Interviewer: What is the target, and where does the binder sit?

Designer: It is a Promicromonosporaceae enzyme resembling RimI, the acetylase of ribosomal protein S18. The binder, a nanobody, sits against a helix and nearby loops rich in acidic residues. All structures here are computed, so every effect on binding is a prediction, not a measurement.

Interviewer: These are the sequences, each numbered sequentially rather than by an antibody scheme.

Target: MTEVLGARGSRPAEAGVERVPFEHPDAVELRLAAVAELAERYGDDGDAAEYFDPATIVATVVIRVGGVAAAGGSVRDLSGADDGVDGLHPPGTGEVKRVFVGPGFRRRGLSTLIMGELEKSAREAGLARLVLETGTEQPEAIALYEKLGYERIAPYGKYAGEPEQRCYGKAL

Starting binder: EVQLVESGGGLVQPGRSLTLSCAASGFTISGYILGWYRQAPGKQRELVAAILREFTRYADSVKGRFTISRDNAKNSIYLQMNSLRPEDTALYYCAAKNEYYGDLYWGQGTQVTVSS

The two are predicted to dock like this:
Amino acid sequence: MTEVLGARGSRPAEAGVERVPFEHPDAVELRLAAVAELAERYGDDGDAAEYFDPATIVATVVIRVGGVAAAGGSVRDLSGADDGVDGLHPPGTGEVKRVFVGPGFRRRGLSTLIMGELEKSAREAGLARLVLETGTEQPEAIALYEKLGYERIAPYGKYAGEPEQRCYGKAL
Amino acid sequence: EVQLVESGGGLVQPGRSLTLSCAASGFTISGYILGWYRQAPGKQRELVAAILREFTRYADSVKGRFTISRDNAKNSIYLQMNSLRPEDTALYYCAAKNEYYGDLYWGQGTQVTVSS
């Protein structure tokens, strides 16, 4: 009789998902990396003004790989906030924000780990649903969200009505 | 009254160095993502370097040659440009973006010309 050590004894991933304050140095570094990538891709990121009240942050998670901040993301509470169209977001509405995976760490399932921990944190905080905005220029992100059970929803937020905007939501 | 004022540009020979400065007024730089961008004639504006707190990022084309820094006490941002090349010729802009409220401010730019 052979114990299945190979399945358990495979080289452990150095990655660990960790909940951290929004201002944790790893989270800050990842946010700068995200801004820099957008600026490199589009020439600047100044056409998008985004209101972001830090007091609404429900959770922030990061993944470190080999001591390097590899991926991160946050959830904020949108309950009762202006939906940018004609009303207010329903109670229990959270928003996934700032999901980013560093270029050298992509295609390792890190986005899935981030999303899983964010969803768990949102449930623990009593949120009933998560929403997010993305764009048609991010087809891999859209495919990931659909794989995770997110469905297309009506536009919301500052960019509602922009032809490139795509909004997704998931009941928790 | 938010203002960003660049200085330090000029005409230099290839291989030489310049330091660009950007003086900010009307806001405190410590709460902002700060950056240097450049635009050559006929090209898109591109990010050269960015700094947030202790973290920095550089365009691949300048990595190892340029260093962004800031002095919070002087409310100023700097770009040390070493080993300048003709392709570094551009109008250089200082920029500041508030992480949370989306404000984005630009300077008027300072010309750097590297002539061989």
């Amino acid at each position: 009789m052979t114990e299945v050590l190979g399945a358990r004894g495979s080289r452990p991933a150095e990655a660990g998902v960790e909940r951290v304050p929004f201002e944790h140095p790893d989270a800050v570094e990842l946010r700068l990396a995200a801004v820099a990538e957008l600026a490199e891709r589009y020439g600047d990121d100044g056409d998008a003004a985004e209101y972001f009240d830090p007091a609404t942050i429900v959770a922030t998670v990061v993944i470190r790989v080999g001591g390097v901040a590899a991926a991160g993301g946050s959830v904020r509470d949108l309950s009762g906030a202006d939906d940018g169209v004609d009303g207010l977001h329903p109670p229990g509405t959270g928003e996934v924000k700032r999901v980013f995976v560093g270029p050298g760490f992509r295609r390792r399932g890190l986005s899935t780990l981030i999303m899983g921990e964010l969803e768990k944190s949102a449930r623990e905080a009593g949120l009933a649903r998560l929403v997010l905005e993305t764009g048609t220029e991010q087809p891999e992100a859209i495919a990931l969200y659909e794989k995770l059970g997110y469905e297309r929803i009506a536009p919301y937020g500052k960019y509602a009505g922009e032809p490139e905007q795509r909004c997704y939501g998931k009941a928790l | 009254e938010v203002q960003l004022v660049e200085s330090g540009g000029g005409l230099v020979q290839p291989g030489r160095s310049l330091t660009l400065s950007c003086a900010a007024s009307g806001f405190t730089i410590s709460g902002y993502i700060l950056g240097w961008y450049r635009q050559a004639p006929g090209k898109q504006r591109e990010l050269v370097a960015a700094i947030l707190r202790e973290f920095t990022r550089y365009a691949d084309s300048v990595k190892g040659r340029f260093t962004i820094s800031r002095d919070n006490a002087k409310n100023s941002i700097y770009l040390q440009m070493n080993s300048l090349r003709p392709e570094d010729t551009a109008l250089y802009y200082c920029a500041a973006k508030n992480e949370y409220y989306g404000d984005l401010y630009w300077g008027q730019g300072t010309q750097v010309t590297v002539s061989s």

Binder E99, in CDR3, forms a salt bridge with target R31 but lies near target E23. Does E to R at position 99 weaken or strengthen the grip?

Designer: It weakens the predicted grip greatly, leaving no reliable pose. Reversing the charge probably turns attraction to R31 into repulsion.

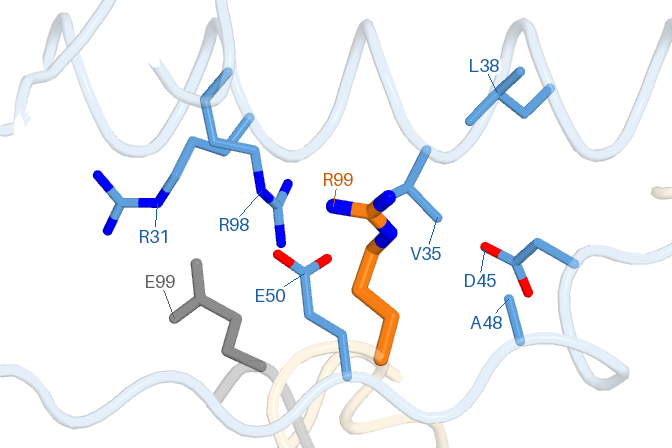
E to R at position 99, overlaid on the earlier pose, with the old side chain gray, the new one orange, and target residues including R31 and R98 blue. Only one of the repeated predictions is pictured each time, with dashes for its possible hydrogen bonds; the text goes by what most predictions agree on, which may be fewer bonds.

Interviewer: Binder E54 grazes target P25, and binder Y101 rests on target Y51. What does E to Q at position 54, with Y to T at position 101, do to binding?

Designer: It sharply weakens predicted binding. The variant has no dependable placement, and the two changes cannot be judged separately here.

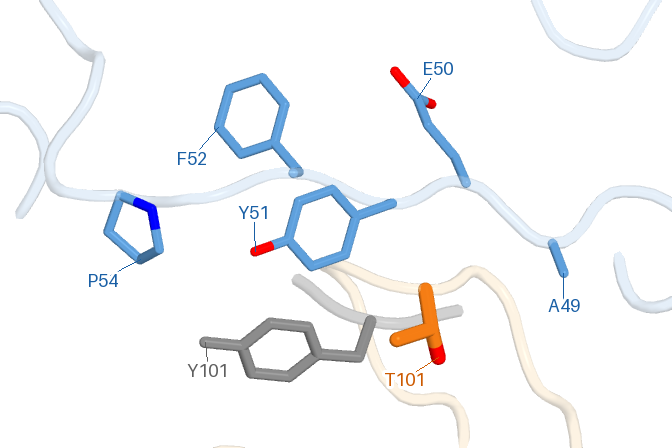
Y to T at position 101, overlaid on the earlier pose, near target E50, Y51 and F52.

Interviewer: In CDR2, binder F55 lies against target P25, V28 and E29. Does F to Y at position 55 sacrifice binding strength?

Designer: Yes, much of the predicted strength goes, and the pose becomes uncertain. Tyrosine adds only a hydroxyl, which may be too bulky or polar for this patch.

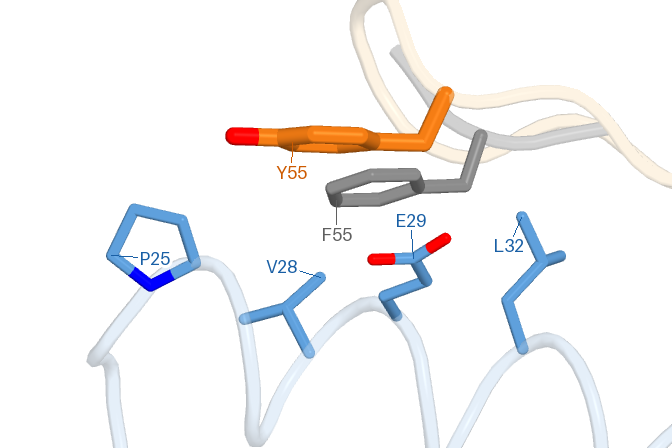
F to Y at position 55, beside target P25, V28, E29 and L32.

Interviewer: Binder R57, also in CDR2, forms a salt bridge with target E29 and contacts L32, A33 and A36. Is binding lost with R to K at position 57?

Designer: Yes, modelled binding declines steeply, with no convincing pose. Lysine keeps the charge, so arginine's reach and broad, flat tip probably matter along this helix.

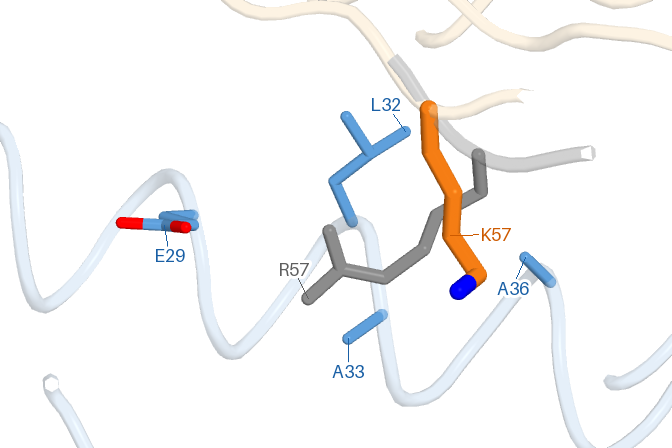
R to K at position 57, beside target E29, L32, A33 and A36.

Interviewer: Binder R53 pairs with target E23 and touches V28, close to the positive R31. Binder Y100 contacts target F22 and P54, and hydrogen-bonds to E23 and, backbone to backbone, F52. Do R to V at position 53 and Y to I at position 100 make the binder less effective?

Designer: Yes, far less effective in the prediction, with no trustworthy pose. Both replacements are shorter and lack polar groups to offer E23, so either could be responsible.

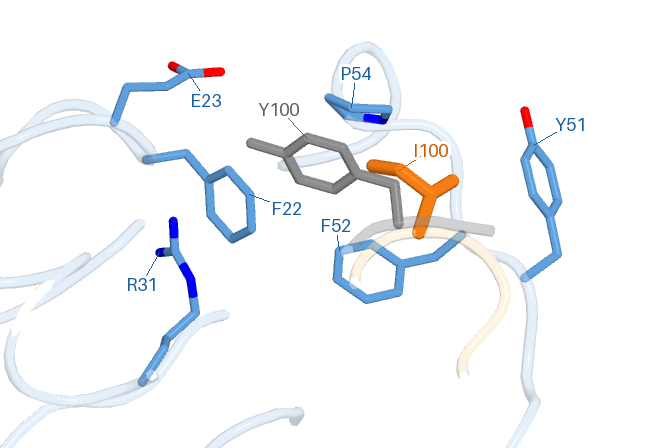
Y to I at position 100, near target F22, E23, F52 and P54.

Interviewer: Take R to Y at position 53 with F to V at position 55, where both old residues touch target V28. Does this variant bind more poorly than the best design so far, still the start?

Designer: No, it is predicted to bind more strongly, and both changes carry forward. Binder Y53 lies against target E23 and V28, while V55 keeps its predecessor's partners and adds target L32, which binder I33 now also meets. Binder R57 loses target A36, Y100 loses its bond to target E23, and E99 is no longer near that acid. Less repulsion from target R31 or a closer fit to the helix could explain the gain.

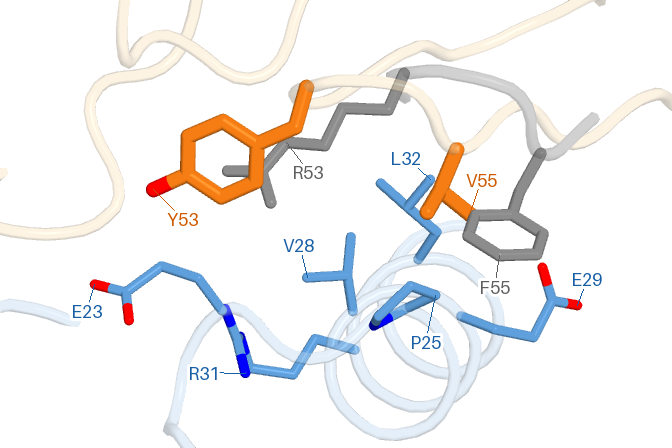
R to Y at position 53 and F to V at position 55, near target E23, V28 and L32.

Interviewer: Binder I33, in CDR1, touches target L32, while binder E99 pairs with target R31 and has a backbone hydrogen bond with target R98. Do I to Y at position 33 and E to I at position 99 loosen or tighten the grip?

Designer: They loosen the computed grip severely, and no clear pose emerges. Losing the salt bridge is a plausible cause, though a ring at 33 might also crowd the helix.

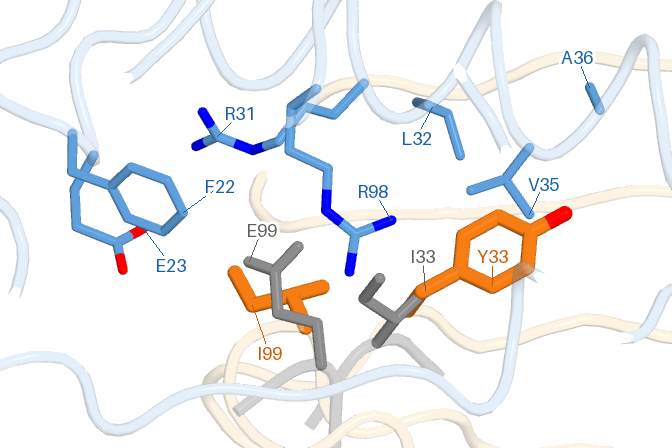
I to Y at position 33 and E to I at position 99, near target R31, L32 and R98.

Interviewer: Binder Y101 now only brushes target Y51. What does Y to T at position 101 do by itself?

Designer: It strengthens predicted binding and is kept. T101 merely skims target A49, E50 and Y51, so the contacts don't explain why. The earlier loss with this change may reflect its partner, Q54, or the different residues then at 53 and 55.

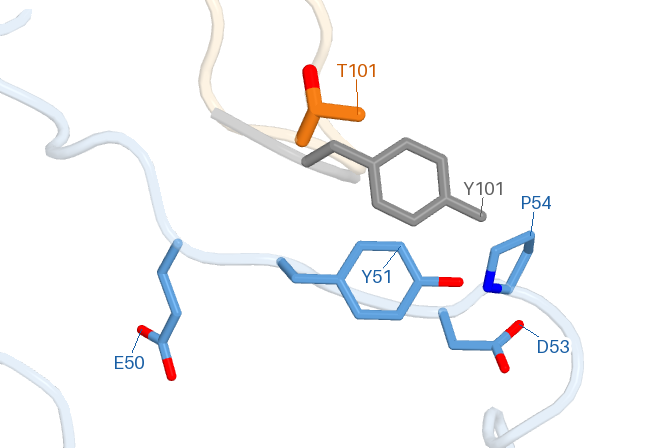
Y to T at position 101, near target E50, Y51, D53 and P54.

Interviewer: Binder Y100 now nestles against target F22, F52 and P54, again bonding to E23, and binder G102 grazes target A49 and E50. Do Y to N at position 100 and G to F at position 102 cost binding strength?

Designer: Yes, the expected cost is large, and the binder cannot be placed reliably. Asparagine may leave the nonpolar patch uncovered, or phenylalanine may not fit where glycine sits.

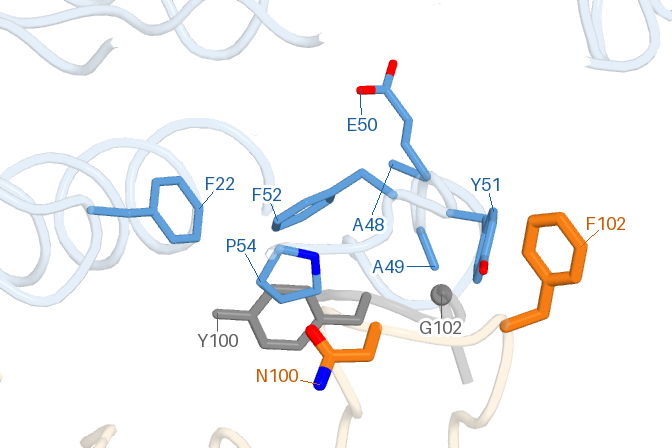
Y to N at position 100 and G to F at position 102, near target F22, A49, E50 and F52.

Interviewer: Binder Y53 rests on target E23 and V28. Is binding lost with Y to K at position 53?

Designer: Yes, predicted binding falls sharply. Lysine hardly meets E23 and loses V28, although binder T101 settles against target Y51. The ring's packing seems more useful than a positive charge, which target R31 may repel.

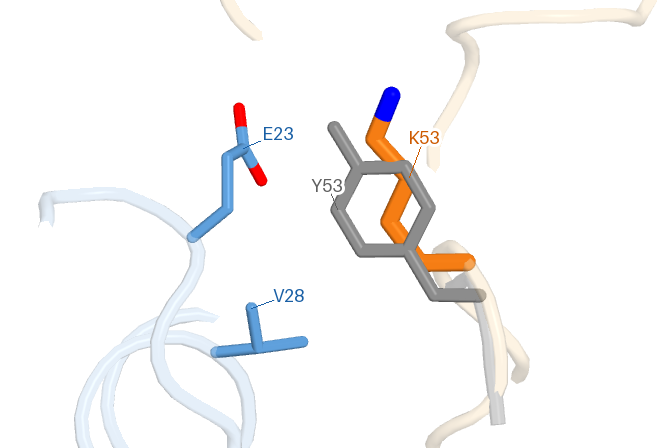
Y to K at position 53, beside target E23 and V28.

Interviewer: Binder G102 has only glancing contact with target A49 and E50. Does G to Y at position 102 render the binder less effective?

Designer: Yes, its modelled binding is much poorer, without a credible pose. A ring may crowd the target loop, or CDR3 may need a backbone shape that glycine allows.

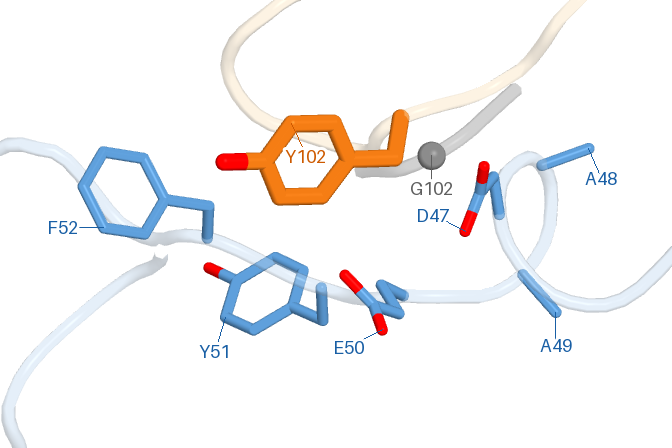
G to Y at position 102, beside the target loop from D47 to F52.

Interviewer: Binder A50 brushes target L32, and binder Y100 covers target F22, F52 and P54. Is it true that A to G at position 50 with Y to L at position 100 gives poorer binding?

Designer: Yes, predicted binding is weaker. L100 still touches F52 and P54 but loses F22 and both hydrogen bonds, and binder I33 shifts from target L32 to V35. Leucine probably fills the patch less fully, though the glycine may contribute too.

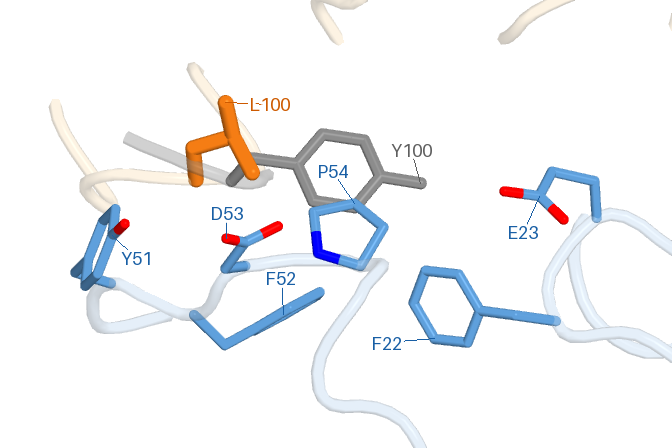
Y to L at position 100, near target F22, E23, F52 and P54.

Interviewer: Besides that packing, binder Y100 hydrogen-bonds to target E23, while binder L104 has no stable target contact. Do Y to F at position 100 and L to N at position 104 weaken or strengthen the grip?

Designer: They strengthen the predicted grip, and both join the best design so far. F100 retains the packing and the backbone bond with target F52, suggesting that the lost bond to E23 is dispensable. N104 lightly touches target D44 through D47, an acidic stretch that may prefer a polar neighbour. Neither change can take the credit alone.

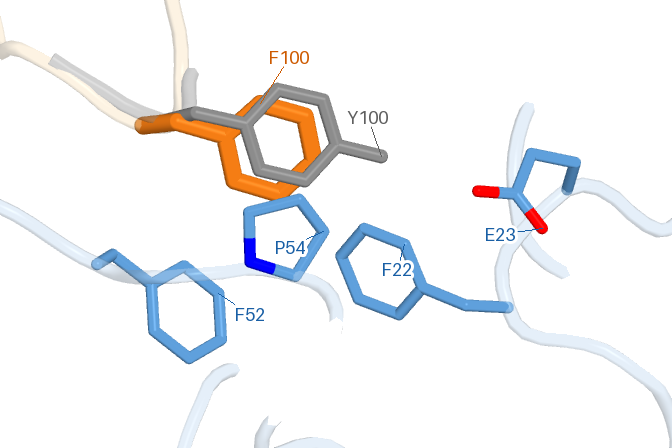
Y to F at position 100, beside target F22, E23, F52 and P54.

Interviewer: Binder T56, in CDR2, just reaches target L32. What does T to V at position 56 do to binding?

Designer: Nothing notable; computed binding holds steady, and threonine stays. The similarly sized valine makes no lasting target contact, so this position appears peripheral.

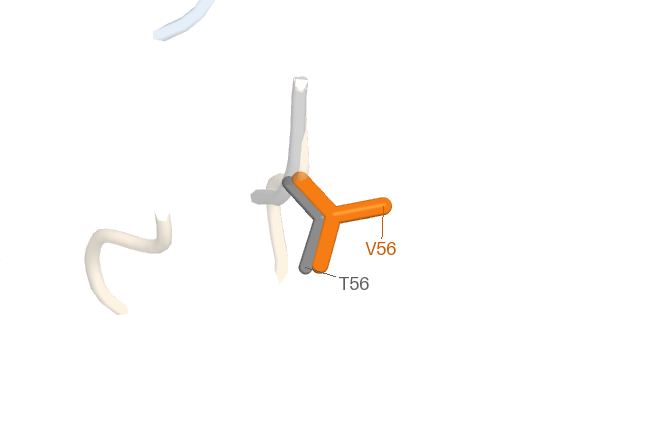
T to V at position 56, with no target residue close enough to be drawn.

Interviewer: Binder E99 still has its salt bridge with target R31 and its backbone bond with target R98. Does E to M at position 99 sacrifice strength?

Designer: Yes, predicted strength drops heavily, and the pose is unresolved. Methionine offers length for packing but no charge, which again points to the salt bridge.

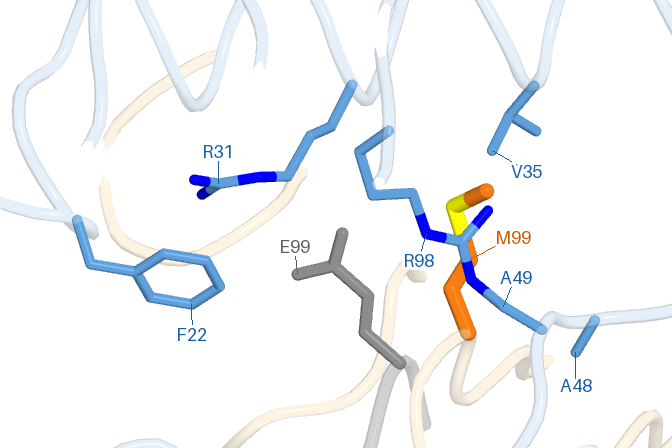
E to M at position 99, near target F22, R31, V35 and R98.

Interviewer: Which design ranks highest overall?

Designer: The one carrying Y53, V55, F100, T101 and N104. Its interface is modelled with confidence, and its predicted binding is far better than the start's.

Final binder: EVQLVESGGGLVQPGRSLTLSCAASGFTISGYILGWYRQAPGKQRELVAAILYEVTRYADSVKGRFTISRDNAKNSIYLQMNSLRPEDTALYYCAAKNEFTGDNYWGQGTQVTVSS

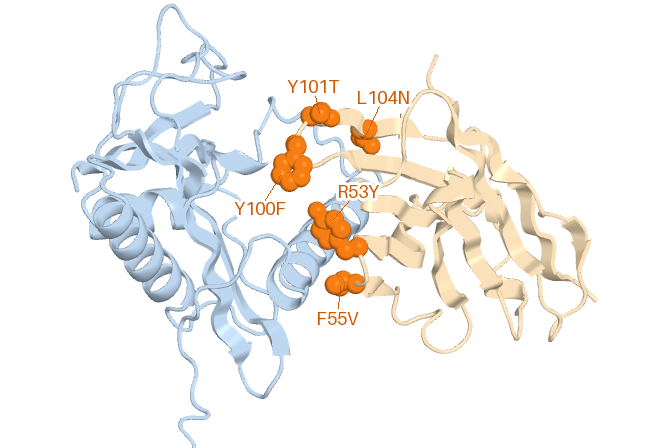
The whole final complex, with the target pale blue, the binder pale orange, and side chains that differ from the start as orange spheres.

Interviewer: What does this target want from a binder?

Designer: The predictions favor close packing along the target helix from P25 to A36, supplied by binder I33, L47, L52, Y53, V55 and R57. Within that set, they favor a ring at 53 paired with a compact nonpolar residue at 55, and arginine at 57, even though its salt bridge is absent from the final interface. In CDR3, they favor glutamate at 99 facing target R31, an aromatic ring at 100 against target F22, F52 and P54, threonine at 101 and glycine at 102.

They argue against tyrosine at 55, a ring at 102 and removing the acid at 99. They also disfavor lysine at 53 or 57 and arginine at 99: although the site is acidic overall, each side chain has to suit its immediate neighbours.